Antibody Fv variants against CyaY

The target is the iron-sulfur cluster assembly protein CyaY from Photobacterium profundum: MMNDTEFHKLVDHALMIIEEGIDESGADIESETTGNVLTLEFENRSQIVINRQEPLHELWLASKSGGYHFKYNNGEWHCTRSGEEFFALVKRECSVHAGETVDWS

The starting Fv, with heavy (H:) and light (L:) chains each numbered sequentially: VH: QVQLQESGPGLVKPSQTLSLTCSFSGFSLSTPDVGMGWIRQPSGKGLEWLAHITWDGDILYNPSLKSRLTISKDTSKNQVSLKITSVTAADTAVYFCARLLDSTPSFDSWGQGTLVTVSS VL: DIQMTQSTSSLSASVGDRVTITCRASQSIGKLLNWYQQKPGKAVKLLIYWADTLESGVPSRFSGSGSGTDYTLTISSLQQEDFATYFCQQAMSDPATFGQGTKLEIK

The predicted pose of the binder on its target:
């Protein structure tokens, strides 16, 4: 069972991985963190918003393709609806918005 | 067709508990990514979100009111209920229920609202 | 909480006018901005989500634009049925918050 401090640390780490991964990928994606919310903007002006919902201990990702919620379990964030792993979903959504494969190690 | 209808007591005395029910049809709250929320509007004022409950039972409350609010659902009856304890004149408002679509995200369908007056 | 400000509380306009209603967020909201229409005694109606996406069944004379903190709702040629109060709402962070509303009145 995770407390709020641990939750925020895990979220901060996840967002850092995304920012570093996007930079490593070389894709033309502008990232900005404001108020603990990560916003990704693509060349076509579309956006992905990644935020947290503290009362539920969830990560939340919004794009025009849909809204996705993730819970942390056994070292990974997984979508509450589909079970999909968070970083895999982020890479897929970024690839769709960028119009090219976006990947990182 | 989606329909939502609020029902409530009309008049409530201060310090009592306000109970509201939203009855809906045209969709099921078992549908993934669907939720139901409560929003209120004091006379001549803006809209204030109170709470919502999602298909999987997750609940979020407005932090400023959290200690006084309880939201619940009865999926088999197509109903969502809200209770507000220890009411004061500040709780006088029109109360709306609305369907939350997490995918947009937005409140895409609303009831017509029910007026609740808190008066001695 | 993210505060939403609609600087104009009421506007007077005539049928056929082009009307613009503005909304400002206290911080960037990533285009997660919705517009609603409210008429007395009627259910509130969603017009626009994601700042610029028109809800199904909403007339094409309604449009939205904006990014960051500044957003607008435009009605290109005002109709009799468009006299109402309009609210913006940010959908990025809890609690969901609304602007105070802009009442559009017949001149």
């Amino acid at each position: 069972m995770m407390n709020d401090t641990e939750f925020h640390k895990l979220v901060d780490h996840a967002l850092m991985i995304i920012e570093e991964g996007i930079d490593e990928s070389g894709a033309d994606i502008e990232s900005e963190t404001t108020g603990n919310v990560l916003t990704l903007e693509f060349e076509n002006r579309s956006q992905i918003v990644i935020n947290r919902q503290e009362p539920l201990h969830e990560l939340w990702l919004a794009s025009k393709s849909g809204g996705y919620h993730f819970k942390y379990n056994n070292g990974e964030w997984h979508c509450t609806r589909s079970g999909e792993e968070f970083f895999a979903l982020v890479k897929r959504e970024c690839s769709v918005h960028a119009g090219e494969t976006v990947d990182w190690s | 067709q989606v329909q939502l209808q609020e029902s409530g007591p009309g008049l409530v005395k201060p310090s009592q508990t306000l109970s509201l029910t939203c009855s809906f049809s045209g969709f099921s709250l078992s549908t993934p990514d669907v939720g139901m929320g409560w929003i209120r509007q004091p006379s001549g004022k803006g809209l204030e979100w109170l709470a919502h409950i999602t298909w999987d039972g997750d609940i979020l409350y407005n932090p400023s009111l959290k200690s006084r609010l309880t939201i619940s659902k009865d999926t088999s009856k197509n109903q969502v209920s809200l209770k507000i304890t220890s009411v004061t004149a500040a709780d006088t408002a029109v109360y709306f229920c609305a369907r939350l679509l997490d995918s947009t995200p937005s409140f895409d369908s609303w009831g017509q609202g029910t007026l609740v007056t808190v008066s001695s | 909480d993210i505060q939403m400000t609609q600087s104009t509380s009421s506007l007077s306009a005539s049928v056929g006018d082009r009307v613009t209603i503005t909304c400002r967020a206290s911080q960037s909201i990533g285009k997660l901005l919705n517009w609603y229409q409210q008429k007395p005694g009627k259910a509130v109606k969603l017009l626009i989500y994601w700042a610029d996406t028109l809800e199904s069944g909403v007339p094409s004379r309604f449009s939205g634009s904006g990014s960051g903190t500044d957003y607008t709702l435009t009605i290109s040629s005002l109709q009799q049925e468009d006299f109402a109060t309009y609210f913006c709402q940010q959908a990025m962070s809890d609690p969901a918050t609304f602007g105070q509303g802009t009442k559009l009145e017949i001149k």

Every structure and every verdict on binding here comes from computation, not measurement.

1. Predicted effect on affinity, H:p.Leu60Asp + L:p.Met92Tyr: strongly detrimental. In the starting design, our first reference, H:Leu60 rests on target Pro55 and Leu56, while L:Met92 lies against target Val37 and Val49 and hydrogen-bonds through its backbone to target Asn51. The mutant cannot be placed reliably. A charge on one hydrophobic patch or a rigid ring on the other could be responsible.

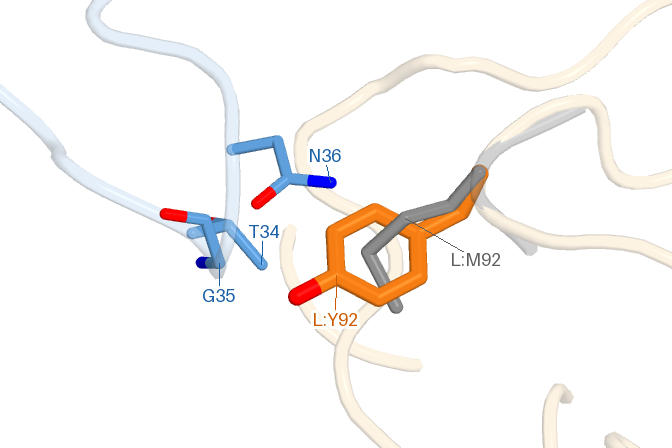
L:p.Met92Tyr near target Thr34, Gly35 and Asn36, with the old binder laid onto the new pose, the old side chain gray, the new one orange and target residues blue. Here and below, any dashes link polar atoms that lie close in one sampled model; a bond that most other predictions lack is treated as absent in the text.

2. The binder with H:p.Pro32Glu + H:p.Asp33Trp is expected to bind less avidly than the reference. In CDR-H1, H:Trp33 still touches target Arg81 but cannot form the aspartate's salt bridge, and H:Glu32 loses the proline's faint contact with that arginine. L:Lys31 also loses its hydrogen bond to the backbone of target Arg45. The cost cannot be assigned to either swap alone.

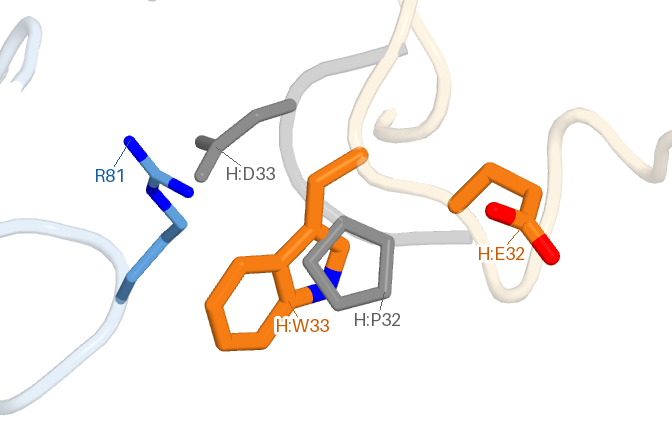
H:p.Pro32Glu + H:p.Asp33Trp beside target Arg81.

3. For the H:p.Leu60Phe + L:p.Ala91Leu mutant, predicted binding is far worse. Both swaps add bulk, one against target Pro55 and Leu56, the other where L:Ala91 grazes target Trp60. Crowding is plausible, but there is no dependable model of the complex to confirm it.

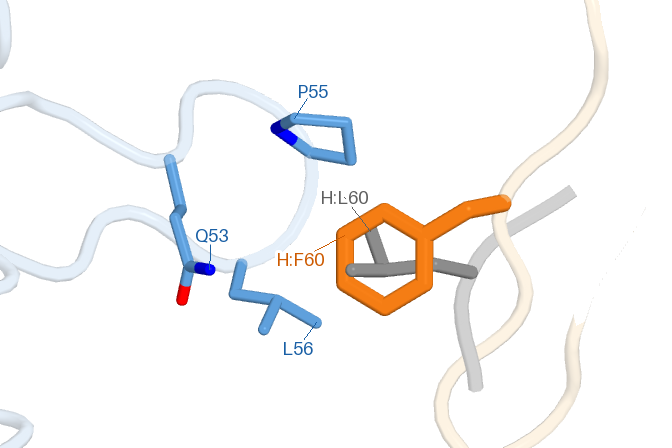
H:p.Leu60Phe with target Gln53, Pro55 and Leu56.

4. Predicted effect on affinity, H:p.Ser103Thr: detrimental. Either residue at this CDR-H3 position only skims target Ser63, Gly66 and Gly67. Elsewhere, H:Pro105 leaves target Trp60 and L:Lys31 loses its bond to target Arg45, although L:Ser28 reaches target Thr34. Threonine branches close to the backbone, so it may alter the loop's shape.

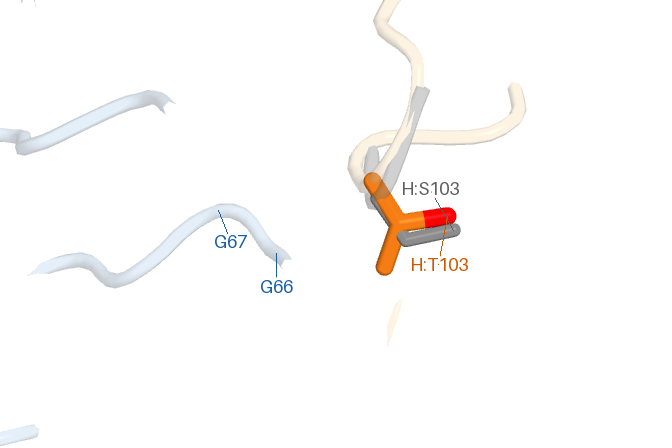
H:p.Ser103Thr beside target Gly66 and Gly67.

5. The binder with L:p.Met92Leu is expected to bind slightly more avidly than the reference. This CDR-L3 residue keeps its contact with target Val37 and its backbone bond to target Asn51, and now also packs against that asparagine. L:Trp50 takes over the contact with target Val49. Leucine is hydrophobic like methionine but less flexible, which may offset the hydrogen bonds lost by L:Lys31 and L:Ser93. This mutant becomes the reference.

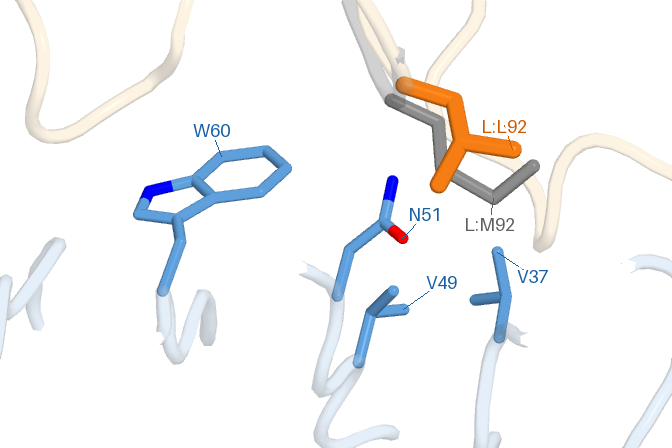
L:p.Met92Leu among target Val37, Val49, Asn51 and Trp60.

6. For the L:p.Thr53Asp + L:p.Leu92Gly mutant, modelled binding is worse. In CDR-L2, L:Asp53 turns a hydrogen bond with target Lys64 into a salt bridge. L:Gly92 keeps the backbone bond to target Asn51 but has no side chain to set against target Val37 and Asn51. The lost packing may outweigh the new charge pair.

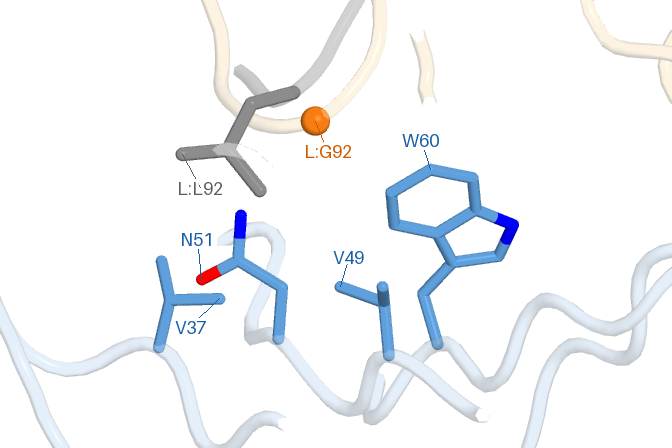
L:p.Leu92Gly among target Val37, Val49, Asn51 and Trp60.

7. Predicted effect on affinity, H:p.Leu60Tyr + L:p.Gln27Leu: strongly detrimental. In CDR-H2, H:Tyr60 retains target Leu56 but loses target Pro55. L:Gln27 only brushes target Gly35, and its replacement finds no lasting partner. Together with mutant 3, this suggests that a ring at H:60 fits the target helix poorly, though neither mutant isolates that swap.

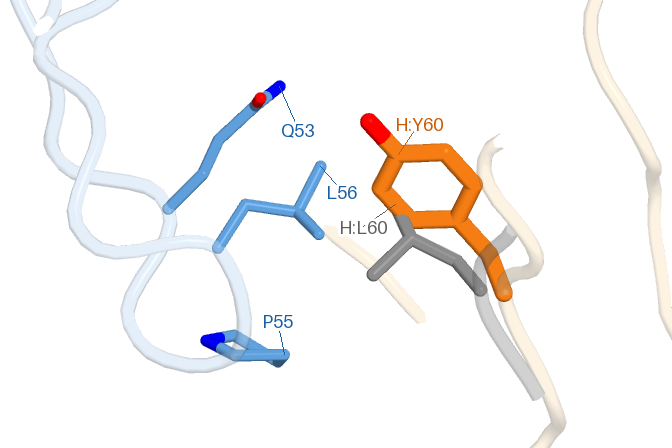
H:p.Leu60Tyr with target Gln53, Pro55 and Leu56.

8. The binder with H:p.Ser103Asn + L:p.Leu92Met is expected to bind less avidly than the reference. H:Asn103 sits more firmly on target Gly66 than serine does, but neighbouring H:Asp102 stops packing against target His69. L:Met92 reclaims target Val49 from L:Trp50 and gives up packing on target Asn51. Undoing the small gain of mutant 5 probably explains part of the decline.

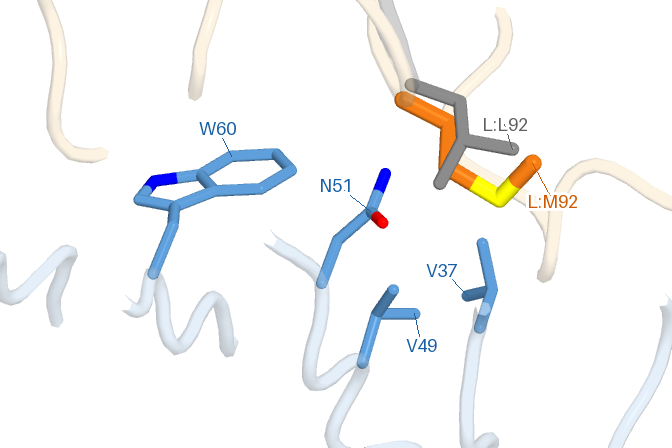
L:p.Leu92Met among target Val37, Val49, Asn51 and Trp60.

9. For the L:p.Leu32Ile + L:p.Asp94Lys mutant, computed binding is worse. In CDR-L1, L:Leu32 touches target Val49 and Trp60, whereas isoleucine reaches only the valine. L:Lys94 turns a marginal contact with target Gln53 into a backbone hydrogen bond, which needs no positive charge. H:Asp58 also leaves target Leu56, so reduced packing may be the cause.

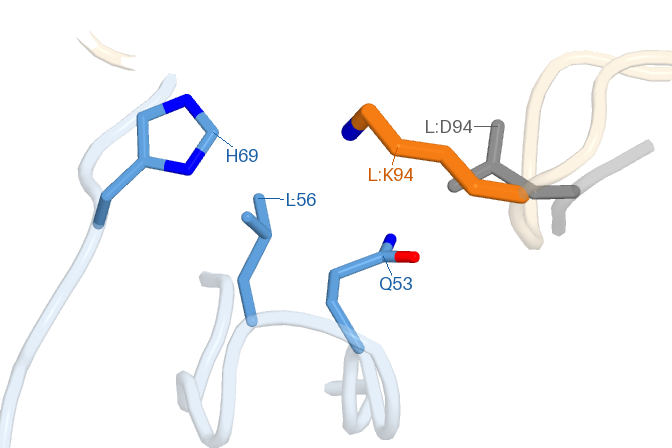
L:p.Asp94Lys with target Gln53, Leu56 and His69.

10. Predicted effect on affinity, H:p.Pro32Trp + L:p.Asp52Trp: strongly detrimental. Both rings find partners, H:Trp32 on target Arg81 and L:Trp52 on target Arg45. However, target Lys64 loses its salt bridge to L:Asp52, its hydrogen bond to L:Thr53 and its packing with L:Trp50. The new contacts seem a poor exchange for that cluster.

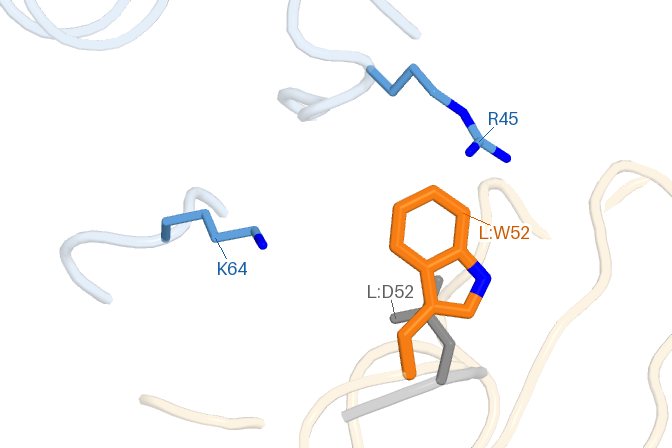
L:p.Asp52Trp with target Arg45 and Lys64.

11. The binder with H:p.Ser103Glu + L:p.Ala91Ser is expected to bind about as avidly as the reference. H:Glu103 settles against target Gly66, and L:Ser91, like alanine, hardly reaches target Trp60. Since glutamate appears tolerated, size alone is unlikely to explain the threonine result in mutant 4. Neither swap is kept.

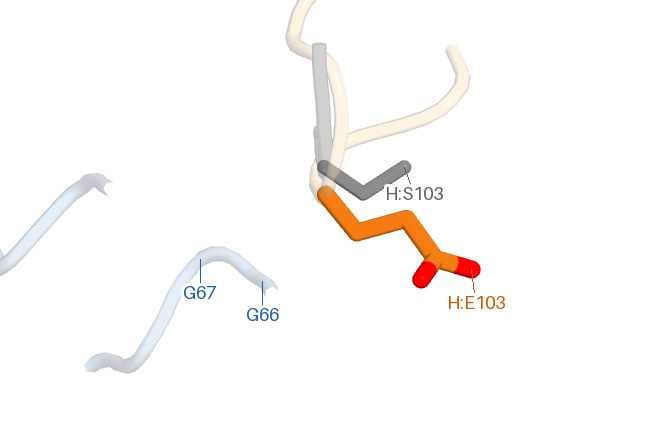
H:p.Ser103Glu beside target Gly66 and Gly67.

12. For the L:p.Gly30Tyr + L:p.Pro95Ser mutant, predicted binding is better. L:Gly30 in CDR-L1 only grazes target Gln47 and Val49, while tyrosine spreads across target Val37, Thr39 and Val49. A broad ring plausibly suits these short, branched strand residues. Neither residue at L:95 makes steady contact, but the serine could contribute through loop shape. Elsewhere, H:Asp58 gains a salt bridge to target Lys71 and L:Asp94 packs against target Gln53, while H:Leu60 slips off target Leu56. Both swaps enter the reference.

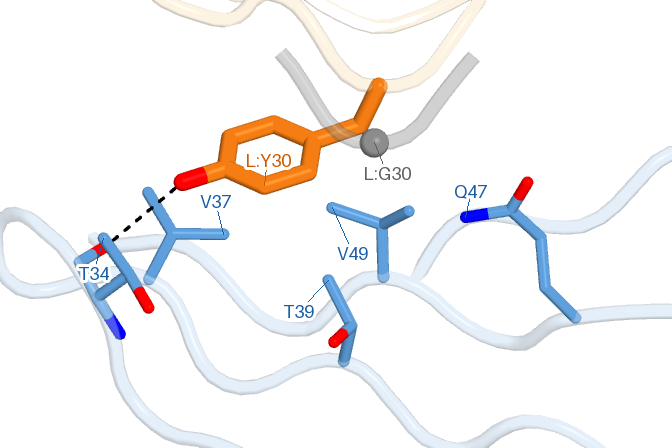
L:p.Gly30Tyr with target Thr34, Val37, Thr39, Gln47 and Val49.

13. Effect on affinity, H:p.Asp33Gly: essentially none expected. Glycine gives up the packing and salt bridge with target Arg81. Meanwhile H:Asp102 pairs with that arginine, and H:Ser103 forms a backbone-to-backbone hydrogen bond with target Gly67. A nearby acid can apparently stand in for the missing one. The reference keeps H:Asp33.

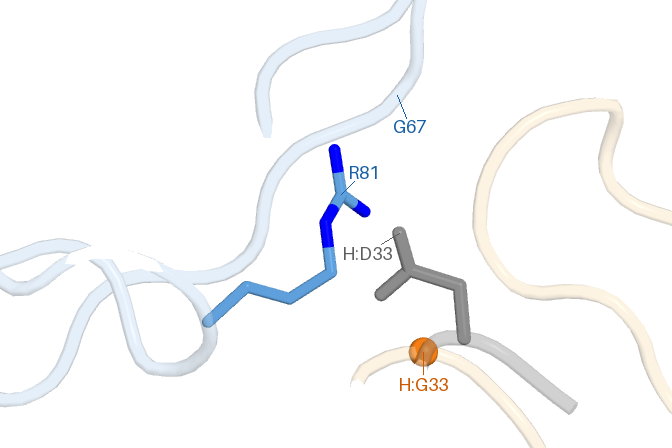
H:p.Asp33Gly with target Gly67 and Arg81.

14. The binder with H:p.Pro32Gln + L:p.Trp50Thr is expected to bind far less avidly than the reference. In the reference, H:Pro32 rests on target Arg81 and L:Trp50 of CDR-L2 covers target Ala62, Ser63 and Lys64. Threonine is probably too small to cover that stretch, but the mutant's position is uncertain and the proline swap may also matter.

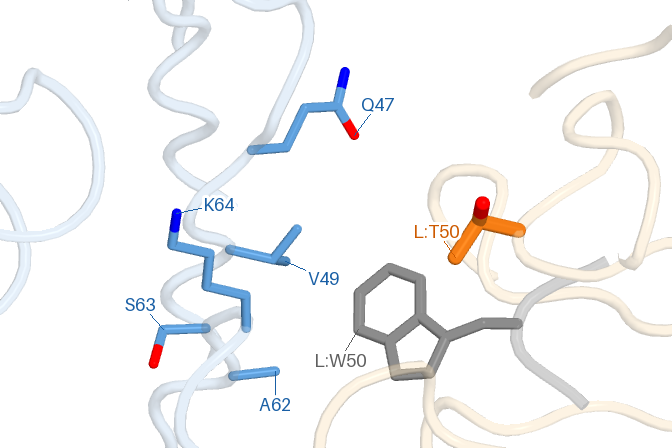
L:p.Trp50Thr with target Gln47, Val49, Ala62, Ser63 and Lys64.

15. For the H:p.Leu60Val + L:p.Asp94Ile mutant, modelled binding is better. H:Val60 touches both target Pro55 and Leu56, where the reference's leucine reaches only the proline. L:Asp94 contacts just target Gln53, whereas isoleucine adds a backbone bond to it and packs against target Leu56 and Trp60 as well. L:Tyr30 gains a hydrogen bond to target Thr34, while H:Pro105 leaves target Trp60. The pair seems to give this hydrophobic patch better nonpolar cover, and both swaps are carried forward.

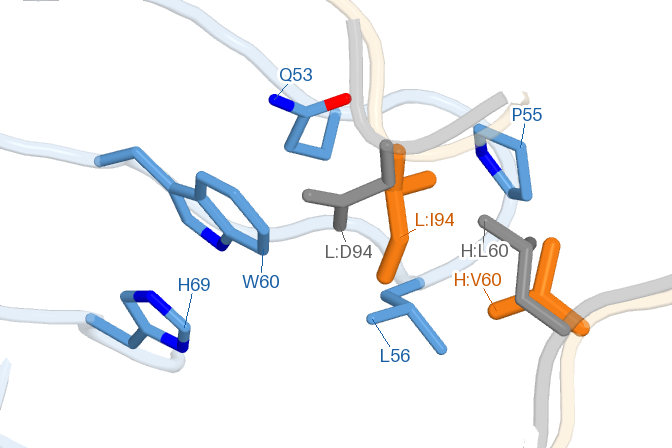
H:p.Leu60Val + L:p.Asp94Ile with target Gln53, Pro55, Leu56, Trp60 and His69.

16. Effect on affinity, L:p.Lys31Tyr + L:p.Ser93Gly: essentially none expected. L:Tyr31 lies against target Gln47, which lysine scarcely reaches, and L:Gly93 drops a faint contact with target Gln53. H:Pro105 regains target Trp60, but H:Val60 loses target Pro55 and L:Tyr30 loses its hydrogen bonds to target Thr34. Gains and losses appear to cancel, and the reference stands.

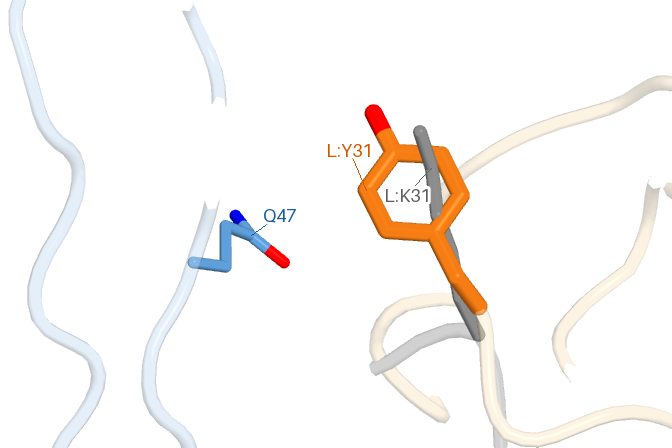
L:p.Lys31Tyr beside target Gln47.

17. The binder with L:p.Trp50Asp + L:p.Leu92Arg is expected to bind far less avidly than the reference. Charges replace the ring covering target Ala62, Ser63 and Lys64 and the leucine against target Asn51. No trustworthy arrangement of the complex emerges, so the new contacts are unknown. Lost packing and the cost of burying charges are both reasonable explanations.

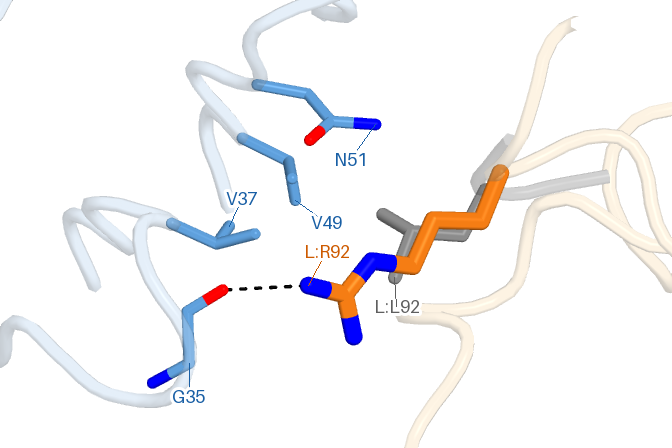
L:p.Leu92Arg with target Gly35, Val37, Val49 and Asn51.

The best design overall is mutant 15, which is predicted to bind far better than the start and carries H:p.Leu60Val + L:p.Gly30Tyr + L:p.Met92Leu + L:p.Asp94Ile + L:p.Pro95Ser.

Its sequence: VH: QVQLQESGPGLVKPSQTLSLTCSFSGFSLSTPDVGMGWIRQPSGKGLEWLAHITWDGDIVYNPSLKSRLTISKDTSKNQVSLKITSVTAADTAVYFCARLLDSTPSFDSWGQGTLVTVSS VL: DIQMTQSTSSLSASVGDRVTITCRASQSIYKLLNWYQQKPGKAVKLLIYWADTLESGVPSRFSGSGSGTDYTLTISSLQQEDFATYFCQQALSISATFGQGTKLEIK

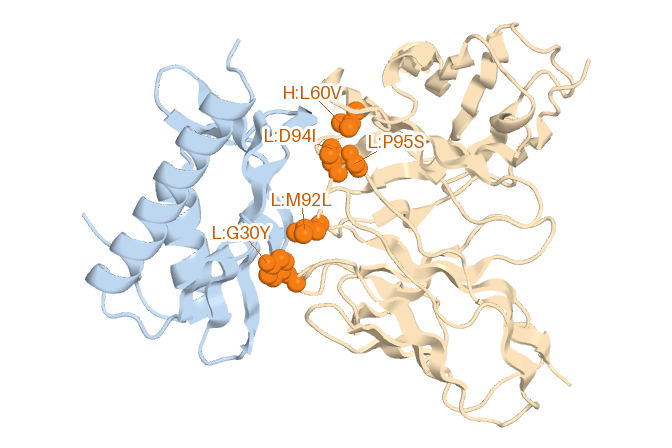
The whole final complex, with the target pale blue, the binder pale orange and side chains that differ from the start as orange spheres.

The predictions favor a binder that lays aromatic rings across the target's strands: L:Tyr30 over target Val37, Thr39 and Val49, and L:Trp50 over target Ala62, Ser63 and Lys64. They favor branched aliphatic side chains on and around the target helix, with H:Val60 on target Pro55 and Leu56, L:Ile94 on target Gln53, Leu56 and Trp60, and L:Leu92 on target Asn51. Of the retained swaps, only the leucine is tested alone, so the others are supported as pairs.

Polar contacts complete the modelled interface. The CDR-L3 backbone bonds to target Asn51 and Gln53, and the acids L:Asp52, H:Asp58 and H:Asp33 meet target Lys64, Lys71 and Arg81, respectively. The Lys64 pairing looks worth preserving, while H:Asp33 seems dispensable when another acid takes over.

The predictions disfavor threonine at H:103. With the caution due to paired swaps, they also argue against a ring or an acid at H:60, a small polar residue at L:50, tryptophan at L:52, and glycine, tyrosine or arginine at L:92.